User: The target is the putative phosphoesterase SAMN05518846_104119 from Bacillales.

Target sequence: MMYSIVVFPSSKVQEVANSYRKRYDSAYALIPPYIRLKEGFELEEAQLPELVSHLEQVASSTESFTAQFHRVSSFHPTTNVIYLALQNKEPFTALHQKIANQCVNEKETYAYVPHLTIGRDLSDDELRDLTGQMSMAKIDLTSEVDRFHLIYQLEDGIWSVYQTFLLKK

Starting minibinder: DRALRRLLDAFDDRAYFATNPDWPALAVNWLPAFRGELSPRGRRLLARYAARFRALTTDAERDRYVRASFRDLVRRLLRER

This is the structural model for those sequences.
């Protein structure tokens, strides 16, 4: 079964993100706005208790923090993805590294860049137009990050929460 | 190869840095596109570089690391084709 580990931002950030995602993000109907902590991975159900125990330890040792989104950027030419970029990435990078330990596939091809996708599967023309327009816009959005979620993908492609993990206050 | 040379040229372009706040990770994340052209030794070199980059947690560390070492890495990869 396909799993992932994510943060869902505050309702204010979700509203802003969804104002773009409805038109530009092919995953709009499949998952709420999110910041990925771990790339999608397959796991057998027998392995879930060990993963859950690890995630509980990570959450209990990690303080809540504030995410700050400060501009629109893209991953072009690697992928035609447009996203809200984070100003202070260190808390997300630290959390990602704590999670990437045992019970999770070690084969990570790409360097982790925490981000909130607002568009994907864009044509080159759409990407160019959007990044040109949005790179001029000032983004000043914050979200408290006080929890993360282990999520799993259903057969229809929708993601559902398996378990929520609360960070320290 | 022309693809790796274009990457080196893009890395030297200062305008590239001004337009993307995540530029160090973007430079490193282009490297997997060239794995098919590399010898086994070149692939191990790429993997080790990427792993060291992934261990860095701050923007300042990532910026410093890539500025100091990425050009030399690409030149070495060109020799490992």
């Amino acid at each position: 079964m396909m799993y992932s580990i994510v943060v869902f931002p505050s309702s204010k950030v979700q509203e802003v993100a969804n104002s773009y995602r409805k038109r530009y993000d092919s995953a709009y109907a499949l998952i709420p706005p999110y910041i990925r902590l771990k790339e999608g991975f397959e796991l057998e159900e027998a392995q879930l208790p060990e993963l859950v125990s690890h995630l509980e330890q990570v959450a209990s040792s990690t303080e809540s923090f504030t995410a700050q989104f400060h501009r629109v950027s893209s991953f072009h030419p690697t992928t035609n993805v447009i996203y809200l970029a984070l100003q202070n990435k260190e808390p997300f990078t630290a959390l990602h590294q704590k999670i990437a330990n045992q019970c999770v596939n070690e084969k990570e091809t790409y360097a982790y860049v925490p981000h909130l996708t607002i568009g994907r599967d864009l044509s080159d023309d759409e990407l160019r137009d959007l990044t040109g327009q949005m790179s001029m816009a000032k983004i000043d959005l914050t979200s408290e990050v006080d929890r993360f979620h282990l999520i799993y993908q259903l057969e229809d492609g929708i993601w559902s929460v398996y378990q929520t993990f609360l960070l320290k206050k | 190869d022309r693809a790796l040379r274009r990457l080196l040229d893009a890395f030297d372009d200062r305008a590239y840095f001004a337009t993307n706040p995540d530029w160090p990770a973007l430079a490193v994340n282009w490297l997997p596109a060239f794995r098919g052209e590399l010898s086994p030794r070149g692939r191990r070199l790429l993997a080790r570089y990427a792993a060291r980059f992934r261990a860095l947690t701050t923007d300042a560390e990532r910026d410093r690391y890539v500025r100091a070492s990425f050009r030399d890495l690409v030149r070495r990869l060109l020799r490992e084709r």

Advisor: The structures and binding effects here are model predictions, so experiments might show something different.

User: What does R62Y do to the binder?

Advisor: R62, in helix 5, hydrogen-bonds to the backbone of target Y112. With tyrosine, predicted affinity falls. The variant has no reliable pose, perhaps because a rigid ring cannot reproduce arginine's flexible reach.

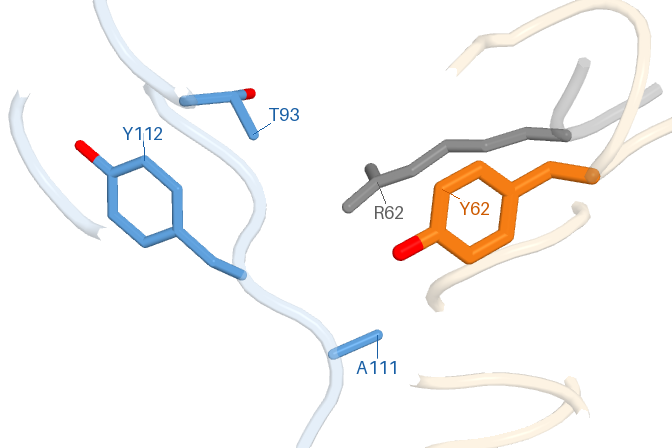
R62Y near target T93, A111 and Y112, with the old side chain gray, the new one orange and target residues blue. Only one of the repeated predictions is pictured each time, with dashes for its possible hydrogen bonds; the description keeps to bonds found in a majority of the models.

User: And F53D?

Advisor: F53, in helix 4, rests against target A111. The variant ranks lower than the starting design. Its placement is uncertain; aspartate probably makes a poor partner for alanine's methyl group.

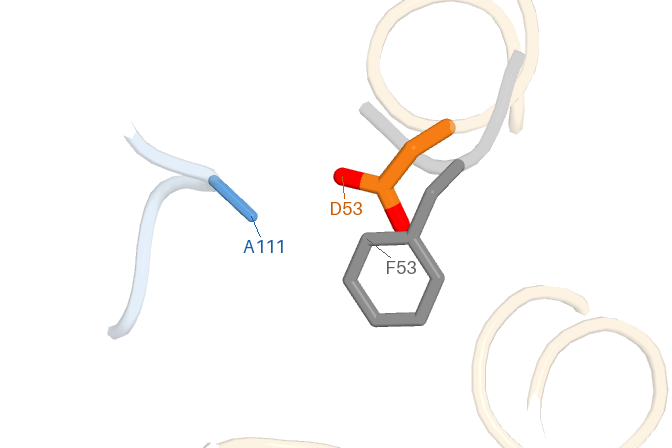
F53D beside target A111, with the variant overlaid on the earlier pose.

User: What about N20Y?

Advisor: The binder's loop residue N20 hydrogen-bonds to the backbone of target S74. Tyrosine is predicted to weaken binding. No convincing complex emerges, and the ring may be too large for this polar spot.

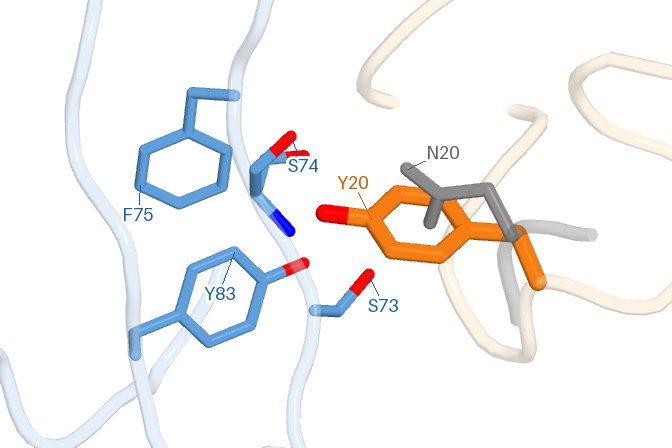
N20Y overlaid on the earlier pose, near target S73, S74, F75 and Y83.

User: How does D22Y fare?

Advisor: D22, in the same loop, hydrogen-bonds to target Y83, forms a salt bridge with K89 and touches V113. The variant is a poorer predicted binder. It lacks a dependable pose, plausibly because tyrosine removes the compact negative group serving both polar partners.

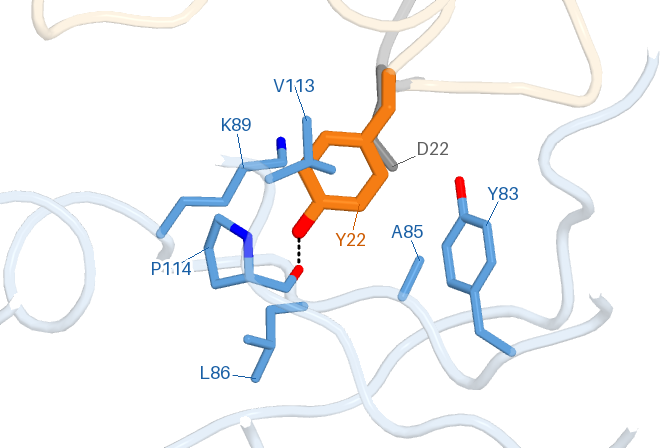
D22Y among target residues including Y83, K89 and V113.

User: What happens with A18E?

Advisor: A18, in helix 2, has no consistent contact with the target. Predicted affinity rises, and this variant replaces the starting design as the reference. E18 makes no consistent contact either, so the contacts leave the gain unexplained.

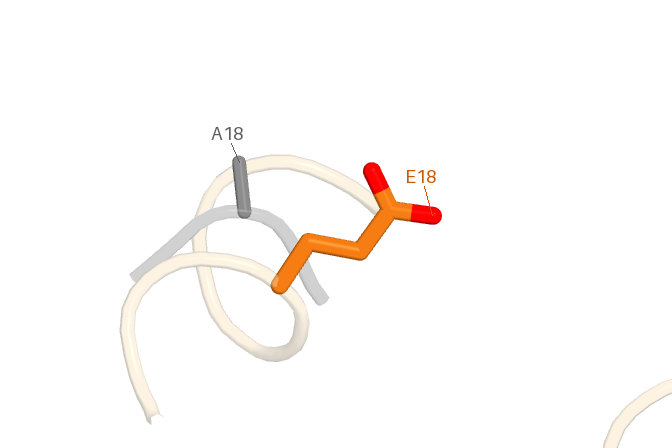
A18E, with no target residue near enough to draw.

User: What does adding N20H+Y65F do?

Advisor: In the reference, N20 hydrogen-bonds to target S73 and the S74 backbone, while binder Y65, in helix 5, has no stable target contact. The pair ranks far higher and is carried forward with A18E.

H20 only grazes S73 and S74, and F65 gains no partner. A backbone hydrogen bond to target R71 moves from binder T19 to E18. The loop may be settling more favorably, but neither change can be credited alone.

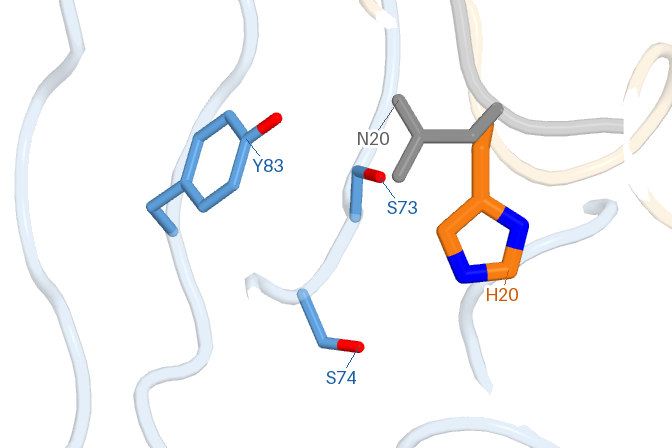
N20H beside target S73, S74 and Y83.

User: How about P21G+R35H?

Advisor: Loop residue P21 lies against target H70 and R71, while binder R35, in helix 3, brushes target T109. Predicted affinity falls sharply. G21 only skims target K89, and H35 has no lasting contact. Binder E18, R54 and T58 lose their contacts with target R71, Q97 and E90, respectively. Glycine may loosen a loop that proline held in shape, though R35H could contribute.

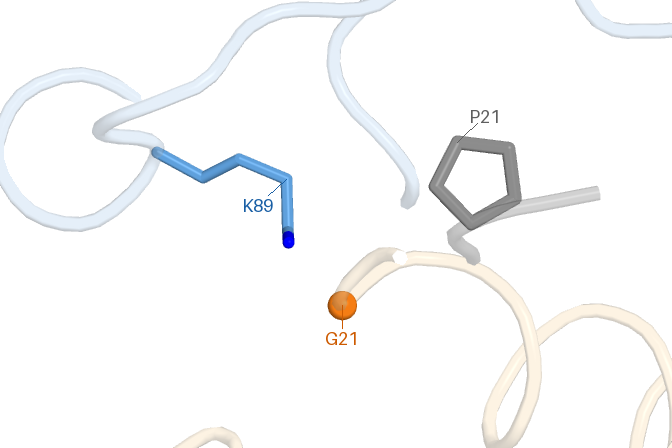
P21G near target K89, with the old binder overlaid on the new pose.

User: And E18R+D22L?

Advisor: The E18 backbone bonds to target R71, and D22 engages target Y83, K89 and V113. This is a much poorer predicted binder, with no trustworthy pose. Removing two negative charges near target R71 and K89 is a likely cause, though the two effects cannot be separated.

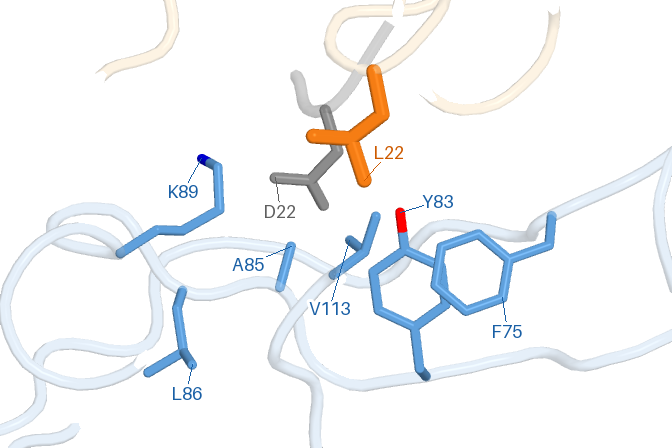
D22L with nearby target residues including F75, Y83, K89 and V113.

User: What does E18Q do alone?

Advisor: E18 contacts target R71 through its backbone. With glutamine, the design ranks far lower than the reference. That bond disappears, as does the contact between binder P21 and target H70. New hydrogen bonds, from binder Y16 to the target H76 backbone and from binder H20 to target S73 and S74, do not compensate. Since glutamate outranks both alanine and glutamine, its charge may help position this segment near R71.

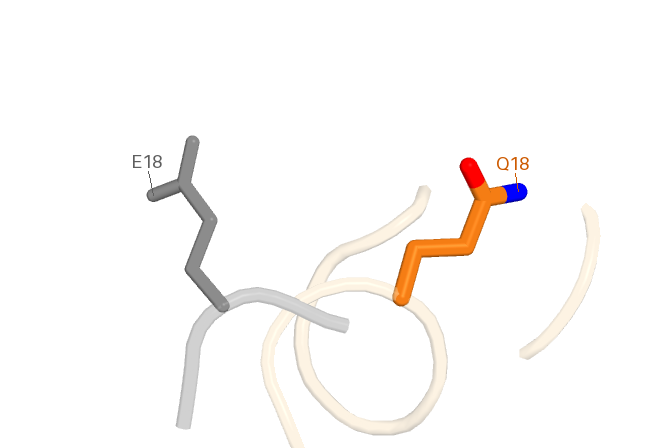
E18Q, with the old binder overlaid on the new pose and no target residue close enough to show.

User: What about L26G?

Advisor: L26, in helix 3, sits against target F75. Glycine is predicted to weaken binding greatly. The binder cannot be placed with confidence, probably because glycine removes a hydrophobic contact and may also destabilize the helix.

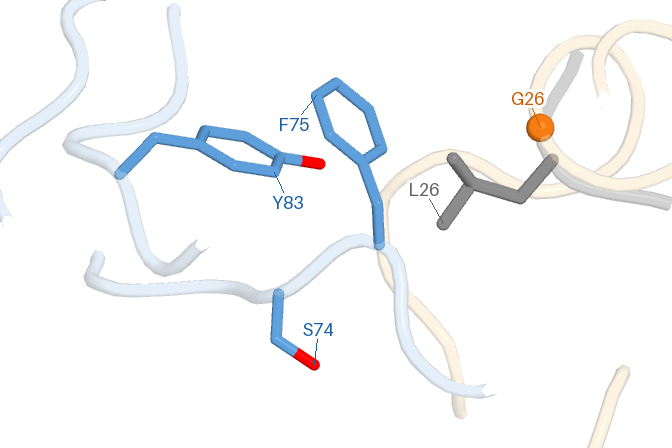
L26G beside target S74, F75 and Y83.

User: How does P21R+R35Y compare?

Advisor: P21 meets target H70 and R71, and R35 lightly touches target T109. Predicted affinity falls steeply, and no clear binding arrangement appears. Arginine could both relax the loop and repel target R71, but R35Y may share the blame.

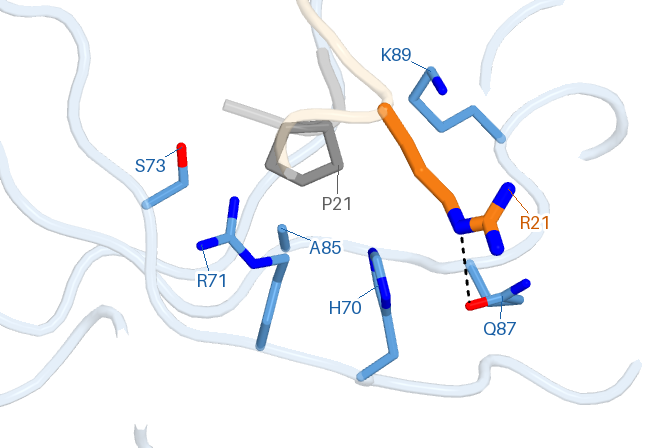
P21R among target residues including H70, R71 and K89.

User: And L26E+F53V?

Advisor: L26 and F53 make nonpolar contacts with target F75 and A111, respectively. The variant ranks far lower. Its pose is unresolved; a charge beside F75 and a shorter side chain facing A111 could each spoil the packing.

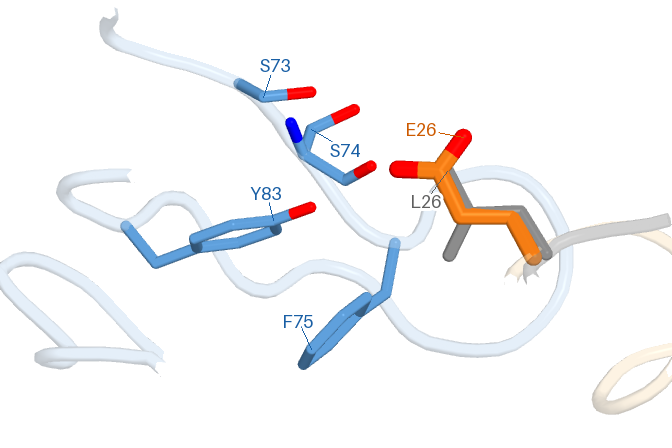
L26E overlaid on the earlier pose, near target S73, S74, F75 and Y83.

User: What happens with A10L?

Advisor: A10, in helix 1, makes no regular contact with the target. The variant is a better predicted binder and becomes the reference. L10 reaches target P77, binder Y16 lies against target H76 and bonds to its backbone, and the binder's T19 backbone bonds to target S73. The longer nonpolar side chain probably covers more of the proline ring and helps seat the neighboring helix.

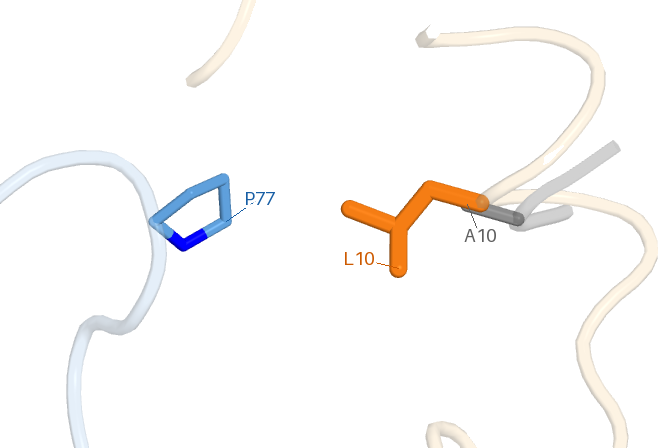
A10L beside target P77.

User: What does L26I do?

Advisor: L26 still rests on target F75. With isoleucine, predicted affinity falls. I26 keeps that contact and adds a backbone hydrogen bond to target T78, while binder R54 and R62 gain contacts along target Y110 to Y112. However, binder P21 leaves target H70, D22 loses its packing against target K89, and D59 loses a backbone bond to target E90. Branching nearer the backbone may shift how the binder sits.

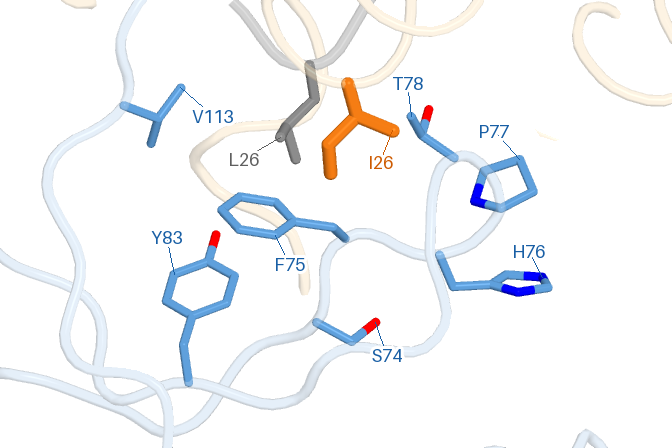
L26I with target residues including F75, P77 and T78.

User: How about W30Y?

Advisor: W30, in helix 3, lies against target P77. Tyrosine makes a much poorer predicted binder. Y30 still touches P77, the binder's L26 backbone bonds to target T78, and binder R54 gains packing with target Y110 and A111, but binder P32 loses target T109. Tryptophan's broader ring probably covers the proline better.

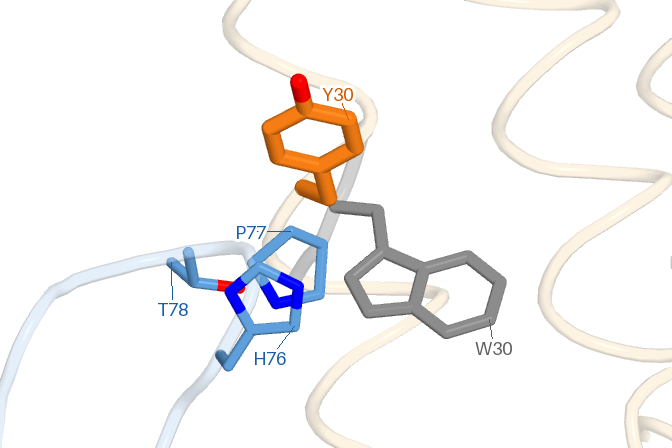
W30Y beside target H76, P77 and T78.

User: And W30Y+A68E?

Advisor: W30 contacts target P77, while A68, in helix 5, has no persistent target partner. Together the changes are predicted to weaken binding greatly. Y30 stays on P77 and E68 finds no partner. Binder L26, R54 and R62 gain contacts with target T78, A111 and Y112, respectively, while binder D59 loses both its backbone bond and its like-charge proximity to target E90. Given the result for W30Y alone, the smaller ring is the likely cause.

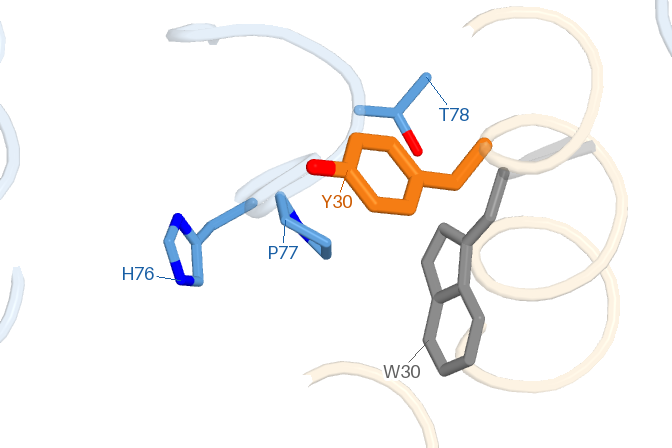
W30Y in the paired variant, near target H76, P77 and T78.

User: Which design ranks highest overall?

Advisor: The one carrying A10L+A18E+N20H+Y65F, which ranks far higher than the start and has a confidently predicted interface.

Final sequence: DRALRRLLDLFDDRAYFETHPDWPALAVNWLPAFRGELSPRGRRLLARYAARFRALTTDAERDRFVRASFRDLVRRLLRER

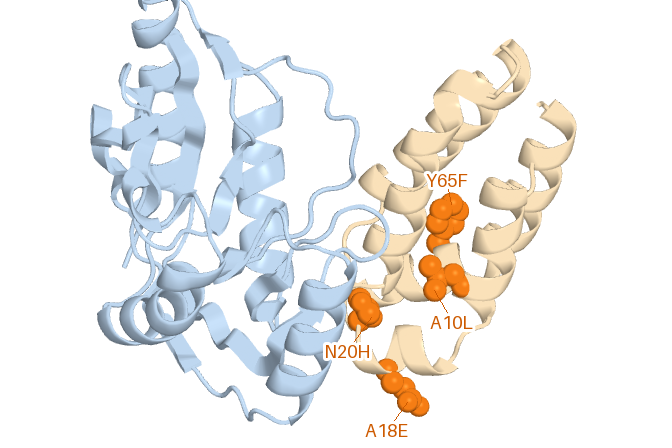
The final complex, with the target pale blue, the binder pale orange and side chains that differ from the start as orange spheres.

User: What does this target want from a binder?

Advisor: The predictions favor closely fitted nonpolar side chains: leucine at binder position 10 and tryptophan at 30 against target P77, leucine at 26 against target F75, and phenylalanine at 53 against target A111.

On the polar side, they favor aspartate at 22 for target Y83 and K89, and glutamate at 18, whose backbone bonds to target R71. Between them, binder H20 bonds to target S74 and P21 rests on target H70 and R71, though support for both comes from paired changes. Arginine at 62 is preferred to tyrosine. Binder N29, P32 and R54 hold target E108 to A111, and D59 pairs with target K89, but alternatives there are untested.

The predictions argue against tyrosine at 20 or 22, losing the negative charge at 18 or 22, and putting charge into the nonpolar contacts. Even conservative changes such as L26I and W30Y rank lower while adding contacts elsewhere, so side-chain shape appears to matter as well as chemical class.